# Designing a nanobody against ribosomal protein uL29

The target is uL29, a protein of the large ribosomal subunit, from Parachlamydiaceae. The site is a helical surface that mixes charged and hydrophobic side chains.

Target sequence: MYKAKDLRDQSLEELEATYDESCRKLFELQNEFRSQKKRENPHEIKHARKDIARLLTVITEKRRGNQNQTNRG

Starting nanobody: QVQLQESGGGLVQAGGSLRLSCAASGRISSYFSYGWFRQAPGKEREFVTAISGSGGSPNYADSVKGRFTISRDNAKNTAYLQMNSLKPEDTAVYYCAGLGRGYDDPDDVSIYWGQGTQVTVSS

Structure prediction before any mutation:
């Protein structure tokens, strides 16, 4: 489980890479659950969803700040 | 609340190309992520590729690397799957999946699935 404070210490590039990987993992978990090939732990899926939402929150904050400082290149 | 509609499936000869589209209707953000899965008759549904809203590099299953390319057009709320050098083994129903923050809960995300589109590759 990611904590928002720890995420805010990472660069936007690092956060976006983590978001990409986390989304791929959640798609795979939900695919296994939807197909009923494997009984997944609903707790695992819930944690993955919360982690992605936290990543989005921090990414959005950083992009908003970057827009205010676009002249830094 | 979000609906996904696939299109572009059909019959194609081996070595040919097809482009699938996945149009999202409803309210989505630029960070909405798309994925493609496929299921051949009698086989398990498998991951093909995904692209996030972050602009990072897409992820591909090993079986399609170098042949398939995922892309997105945020102005049209649409993801695309360009399938080149198609093989009979690529024959499957292709499903679009989407992932985005729930409108009512900023601490959660929702997953959406399309109905699927058939791709048939003849030898």
């Amino acid at each position: 489980m990611y904590k928002a404070k720890d995420l805010r210490d990472q660069s936007l590039e690092e956060l976006e890479a983590t978001y990409d990987e986390s989304c791929r993992k959640l798609f795979e978990l939900q695919n296994e659950f939807r197909s009923q090939k494997k009984r997944e732990n609903p707790h695992e899926i819930k944690h993955a969803r919360k982690d992605i939402a936290r990543l989005l929150t921090v990414i959005t904050e950083k992009r908003r700040g970057n827009q205010n400082q676009t002249n830094r290149g | 609340q979000v609906q996904l509609q696939e299109s572009g499936g059909g019959l194609v000869q081996a070595g040919g190309s097809l482009r699938l589209s996945c149009a999202a209707s409803g309210r989505i953000s630029s960070y909405f992520s798309y994925g493609w899965f496929r299921q051949a008759p009698g086989k398990e549904r498998e991951f093909v590729t995904a692209i996030s809203g972050s602009g990072g590099s897409p992820n591909y299953a090993d079986s399609v690397k170098g042949r398939f390319t995922i892309s997105r057009d945020n102005a049209k709320n649409t993801a695309y799957l360009q399938m080149n050098s198609l093989k009979p083994e690529d024959t499957a129903v292709y499903y679009c999946a989407g992932l985005g923050r729930g409108y009512d809960d900023p601490d959660d995300v929702s997953i959406y699935w399309g109905q699927g589109t058939q791709v048939t590759v003849s030898s």

Numbering is sequential along each chain, not by an antibody scheme. Mutations are always in the binder, and the parent is the best design so far. All structures and binding effects are model predictions, so experiments could show something different.

## Trial 1: Y34F, I111D

In CDR1, Y34 only grazes target F27, while I111 in CDR3 rests against target L26 and Q30. Should the binder carry Y34F and I111D, its predicted affinity holds about steady.

D111 hydrogen-bonds to target Q30 and forms a salt bridge with target R34. These polar gains may merely offset the lost hydrophobic contact. The parent stays.

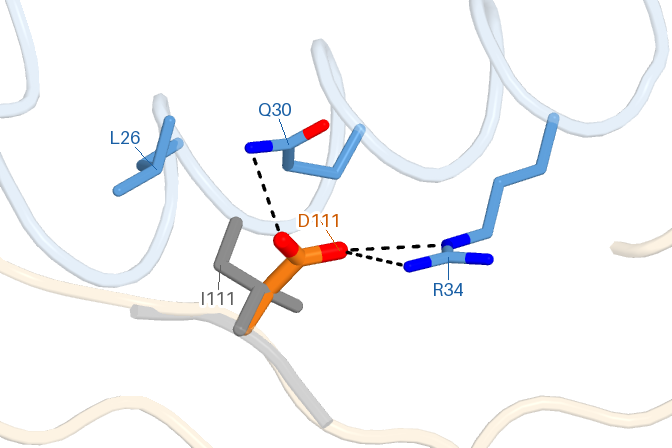
I111D near target L26, Q30 and R34, with the old side chain gray, the new one orange and target residues blue. The close-ups each come from a single predicted structure, whose polar contacts are dashed; the text follows the consensus of the predictions, so the two can differ.

## Trial 2: G35I, R101E

G35 in CDR1 skims target F27. R101 in CDR3 lies against target L56 and hydrogen-bonds to target T57 and the A53 backbone. Introduced into the parent, G35I and R101E produce a predicted loss in binding.

The variant cannot be placed reliably, so crowding at 35 and charge reversal at 101 are only possible explanations.

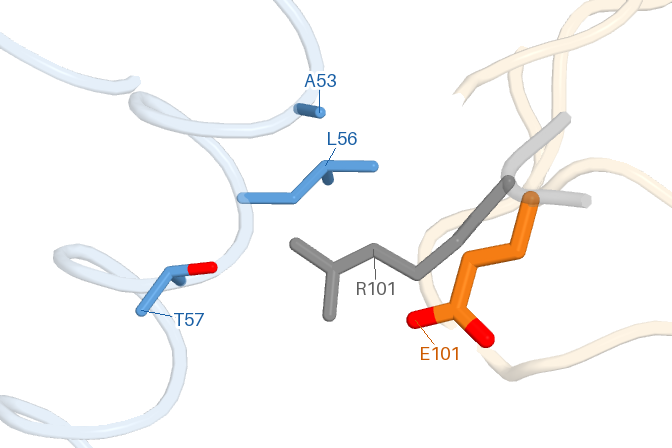
R101E with target A53, L56 and T57.

## Trial 3: Y34F, S57Y, I111D

Y34F and I111D return with S57Y, at a CDR2 serine that makes no lasting target contact. Compared with the parent, this variant is predicted to bind better.

Y57 gains a backbone hydrogen bond with target D20, and D111 again pairs with target R34. Since the other two mutations were neutral together, S57Y probably supplies the gain. All three carry forward.

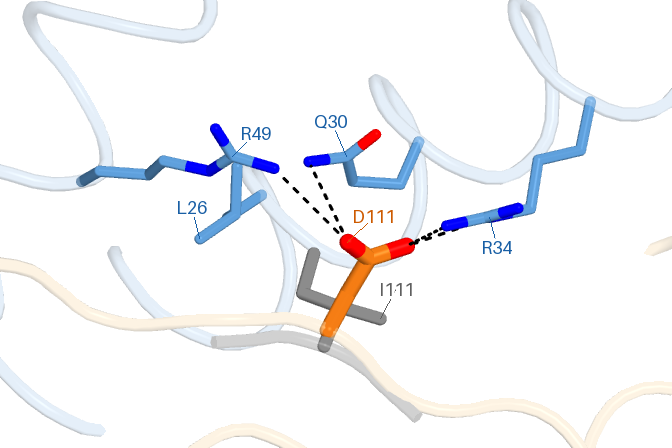
I111D among target L26, Q30, R34 and R49.

## Trial 4: S52I, S54A

In CDR2, S52 touches target Y19 and hydrogen-bonds to target D20, while S54 meets target E16 and Y19. What S52I and S54A do is reduce predicted binding.

I52 contacts target D20 and C23 without the hydrogen bond, A54 loses contact, and Y57 loses its bond with target D20. That aspartate probably prefers a polar partner.

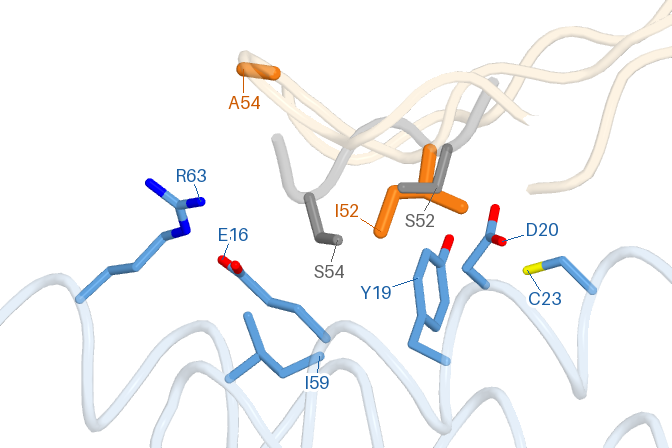
S52I and S54A near target E16, Y19, D20 and C23.

## Trial 5: S33A, Y103R

S33 in CDR1 hydrogen-bonds to target Y19, and Y103 in CDR3 has no stable contact. With S33A and Y103R, the binder's modelled hold tightens.

A33 sits against target F27, a plausible home for a methyl group, and Y57 settles onto target D20. R103 makes no stable contact either, but its contribution cannot be separated. Both mutations join the parent.

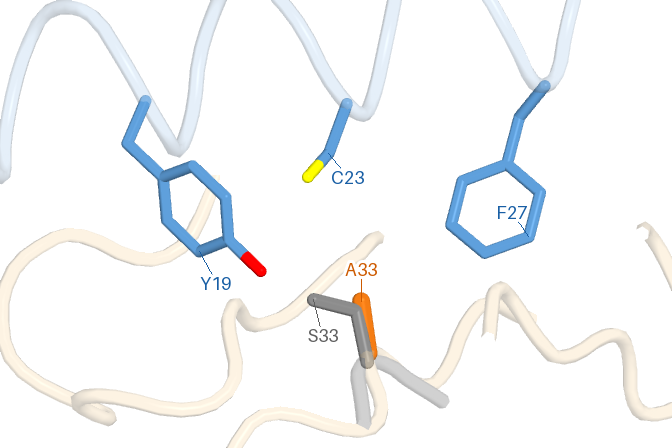
S33A beside target Y19, C23 and F27.

## Trial 6: A33M, S52N, P106I

A33 contacts target F27, S52 bonds to target D20, and P106 in CDR3 brushes target A53. Should the binder carry A33M, S52N and P106I, its affinity is expected to fall sharply.

M33 reaches target C23 and N52 keeps the hydrogen bond, but Y57 loses its contact with target E16 and its bond with target D20. The larger side chains may displace CDR2.

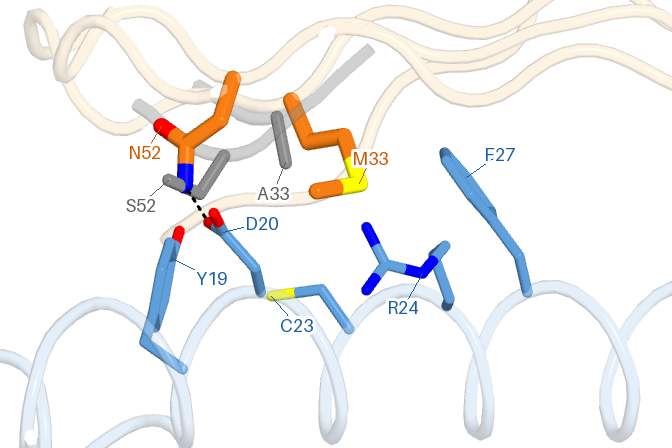
S52N and A33M with target Y19, D20, C23, R24 and F27.

## Trial 7: Y57S, L99S, V109L

Y57 covers target E16, A17 and D20. In CDR3, L99 nestles against target C23, L26 and F27, and V109 meets target L26 and R49. Together, Y57S, L99S and V109L produce a large loss in predicted binding.

No dependable bound structure emerges. Shrinking two large contact residues to serine plausibly removes too much buried surface.

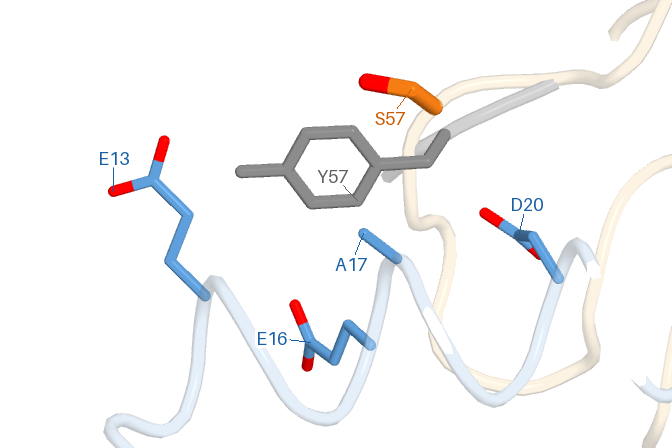
Y57S, overlaid on the parent's pose, with target E13, E16, A17 and D20.

## Trial 8: S52I, L99A

S52 bonds to target D20, and L99 spans target C23, L26 and F27. The variant with S52I and L99A is predicted to bind far worse than the parent.

I52 loses the hydrogen bond, and A99 reaches only target F27. Alanine is probably too short to fill this hydrophobic patch, although either mutation could contribute.

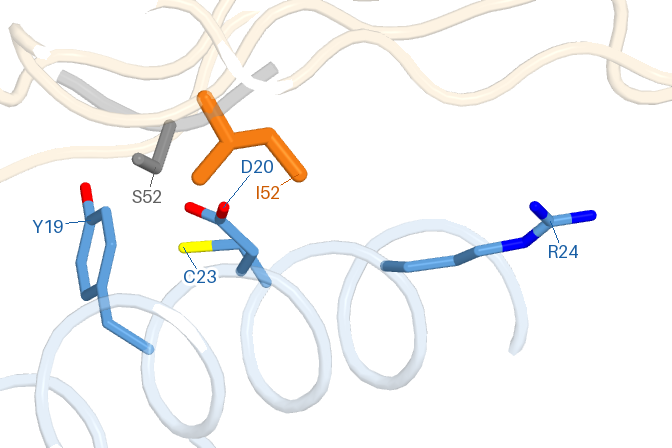
S52I beside target Y19, D20, C23 and R24.

## Trial 9: G98Y

G98 in CDR3 lies at the edge of contact with target F27. In the model, G98Y reduces binding.

The tyrosine adds no real contact, while R101 loses target L56 and T57. A bulky residue here may reshape the loop.

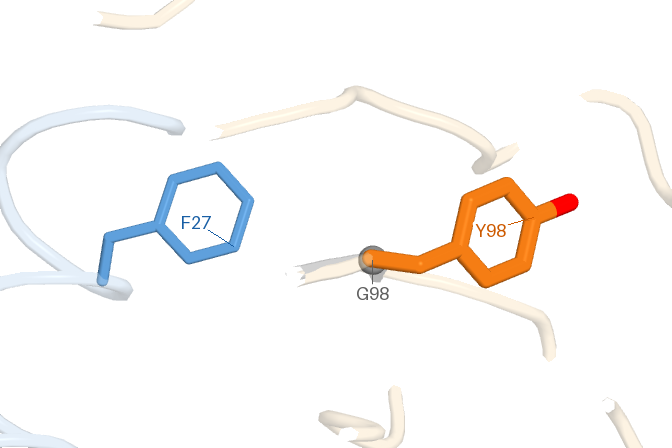
G98Y near target F27.

## Trial 10: Y31K, Y57S, L99S

Y31 in CDR1 touches target L56 and makes a backbone hydrogen bond with target Y19. Y57 lies by target D20, and L99 by target F27. With Y31K, Y57S and L99S, the predicted hold loosens greatly.

The binding geometry is uncertain. Y57S and L99S also appear in trial 7, so this result says little about Y31K itself.

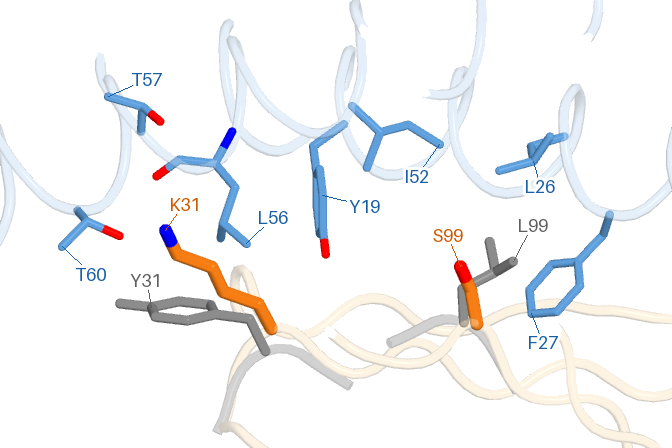
Y31K and L99S, overlaid on the parent's pose, with target Y19, L26, F27, I52 and L56.

## Trial 11: R101L

R101 rests on target L56 and hydrogen-bonds to target T57. Should the binder carry R101L, its predicted affinity rises.

L101 now meets target I52, and neighbouring G100 gains a backbone hydrogen bond with target R49. Leucine likely suits this hydrophobic stretch better than a charged side chain does. The variant becomes the parent.

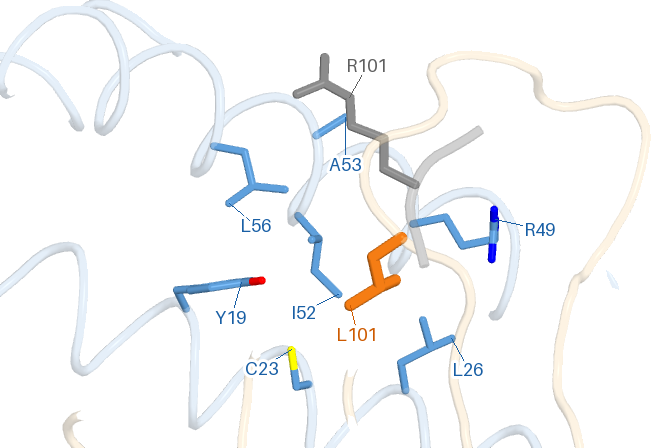
R101L among target L26, R49, I52, A53 and L56.

## Trial 12: P58K, N59K, S110E

In CDR2, P58 grazes target D20, while N59 bonds to that residue's backbone and touches target R24. S110 in CDR3 skims target R49. Introduced into the parent, P58K, N59K and S110E produce a steep predicted loss in binding.

No trustworthy complex results. Repulsion between the new lysines and target R24 is one untested possibility.

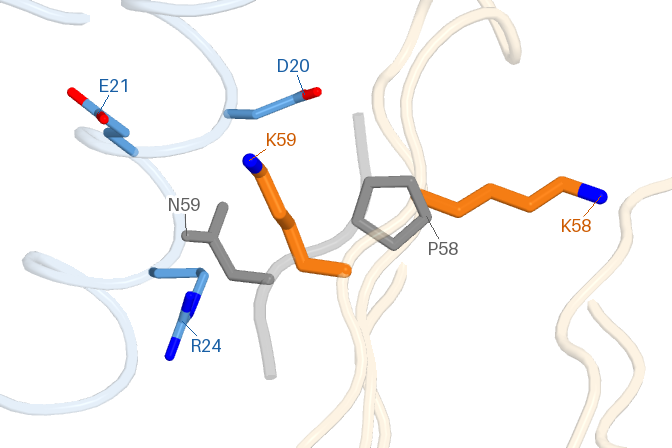
N59K and P58K near target D20, E21 and R24.

## Trial 13: G100N

G100 makes a backbone hydrogen bond with target R49. Against the parent, the G100N variant's computed binding is about equivalent.

N100 keeps that bond, and its side chain adds no contact, which may explain the tolerance. The parent retains glycine.

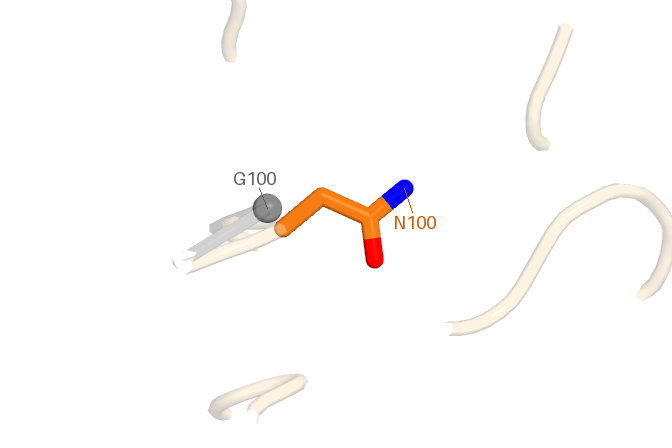
G100N, with no target residue close enough to draw.

## Trial 14: S54M, G98E

S54 touches target Y19, and G98 only brushes target F27. The effect of S54M and G98E is to lower predicted binding.

M54 extends to target L56 and I59 and gains a backbone hydrogen bond with target R63, but G100 loses its bond with target R49. As in trial 9, a side chain at 98 may disturb CDR3.

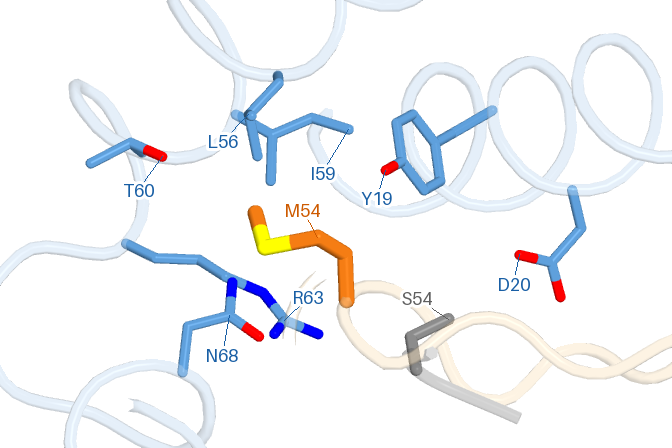
S54M with target Y19, L56, I59 and R63.

## Trial 15: F34W, R103E

F34 and R103 make only marginal contact, with target F27 and A53 respectively. With F34W and R103E, the modelled hold loosens.

Neither new residue engages the target appreciably, while G100 loses target R49 and L101 loses target I52. The effect is probably indirect, through loop shape or charge.

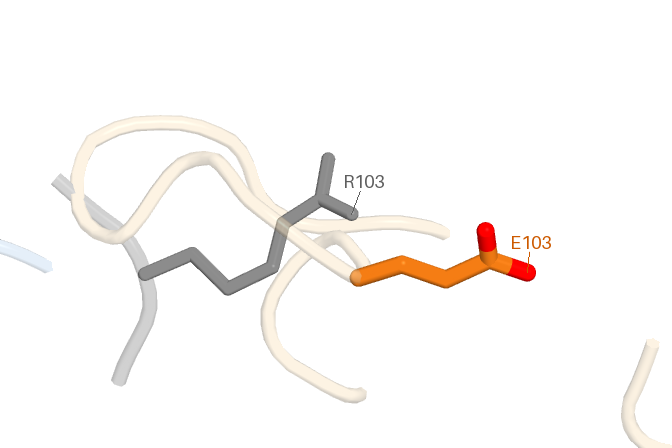
R103E, with the parent overlaid on the variant's pose and no target residue close enough to draw.

## Trial 16: S52K, R103S, S110D

S52 bonds to target D20, while R103 and S110 skim target A53 and R49. Should the binder carry S52K, R103S and S110D, its affinity is predicted to fall.

K52 forms a salt bridge with target D20, yet Y57 loses target E16 and A17, and neither S103 nor D110 holds a contact. Lysine may have a suitable charge but too much bulk.

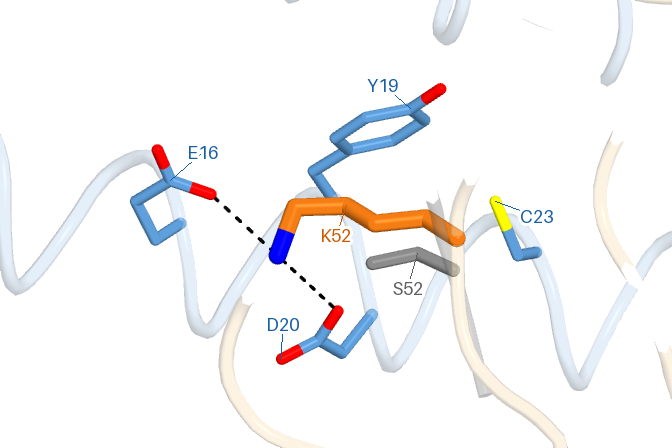
S52K beside target E16, Y19, D20 and C23.

## Trial 17: Y31F

Y31 leans on target L56. Introduced into the parent, Y31F produces a loss in computed binding.

F31 has no stable contact. Binder F32 meets target C23 and I52, while G100 and L101 lose their partners. The tyrosine hydroxyl may help position the loops, though the contacts do not show how.

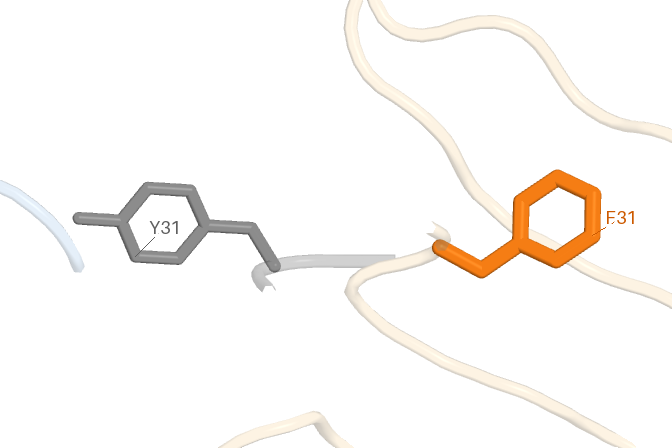
Y31F, with the parent overlaid on the variant's pose and no target residue close enough to draw.

## Trial 18: Y57V, P106A, D111H

Y57 covers target E16, A17 and D20, P106 has no lasting contact, and D111 touches target Q30 and pairs with target R34. The variant with Y57V, P106A and D111H is predicted to bind far worse.

V57 keeps only the backbone bond with target D20. H111 hydrogen-bonds to target Q30 but lacks the salt bridge. Both losses plausibly matter.

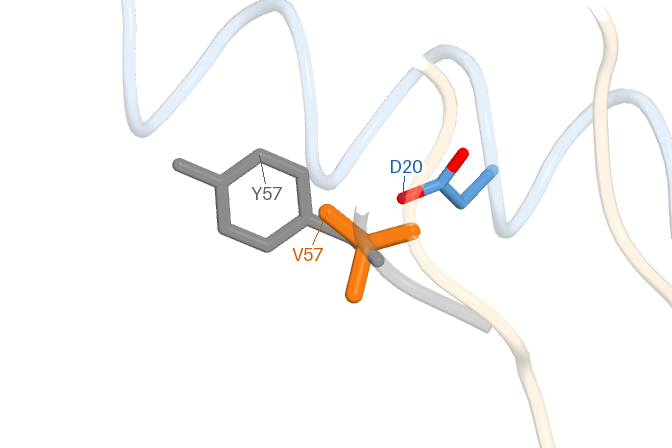
Y57V near target D20, with the parent overlaid on the variant's pose.

## Trial 19: Y57L, L99P, D108E

Y57 lies along the target helix at D20, L99 contacts target L26 and F27, and D108 in CDR3 has no stable partner. In the model, Y57L, L99P and D108E greatly reduce binding.

The complex cannot be modelled with confidence. Proline may distort CDR3, and leucine may replace the aromatic ring poorly.

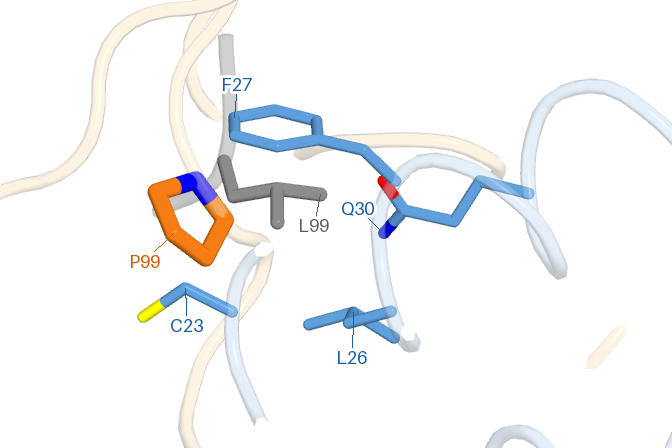
L99P with target C23, L26, F27 and Q30.

## What the target wants from a binder

The best design is the parent from trial 11, carrying S33A, Y34F, S57Y, R101L, Y103R and I111D. It is predicted to bind far better than the starting nanobody, with moderate confidence in the modelled interface.

Final sequence: QVQLQESGGGLVQAGGSLRLSCAASGRISSYFAFGWFRQAPGKEREFVTAISGSGGYPNYADSVKGRFTISRDNAKNTAYLQMNSLKPEDTAVYYCAGLGLGRDDPDDVSDYWGQGTQVTVSS

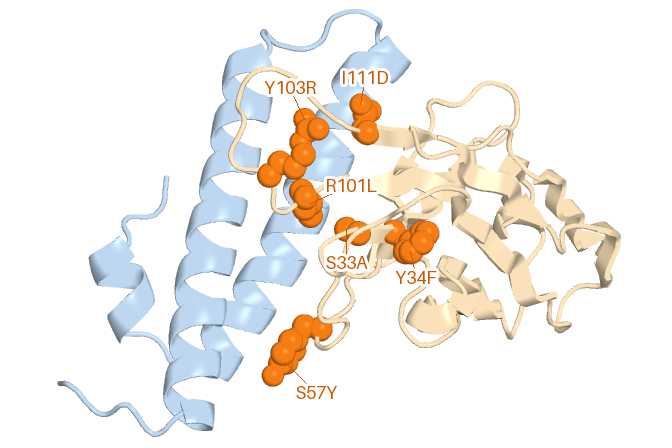
The final complex, with the target pale blue, the binder pale orange and side chains that differ from the start as orange spheres.

The predictions favor hydrophobic cover for target F27 and its neighbours, supplied by binder A33, F37, A50, A97 and L99. They also favor leucine at binder 101 against target I52, and tyrosine at binder 31 against target L56.

Around target D20, they favor a small hydrogen-bonding serine at binder 52, an aromatic tyrosine at 57 and an asparagine at 59. Near target R34, binder D111 offers a complementary charge, though it shows no benefit of its own.

The predictions argue against enlarging binder 52 or 98, removing the hydroxyl at 31, and replacing Y57 or L99. The evidence against changing 52, 57 and 99 comes from combined mutations, so it is less direct. Throughout, a new contact or salt bridge can accompany weaker predicted binding when other residues lose their hold.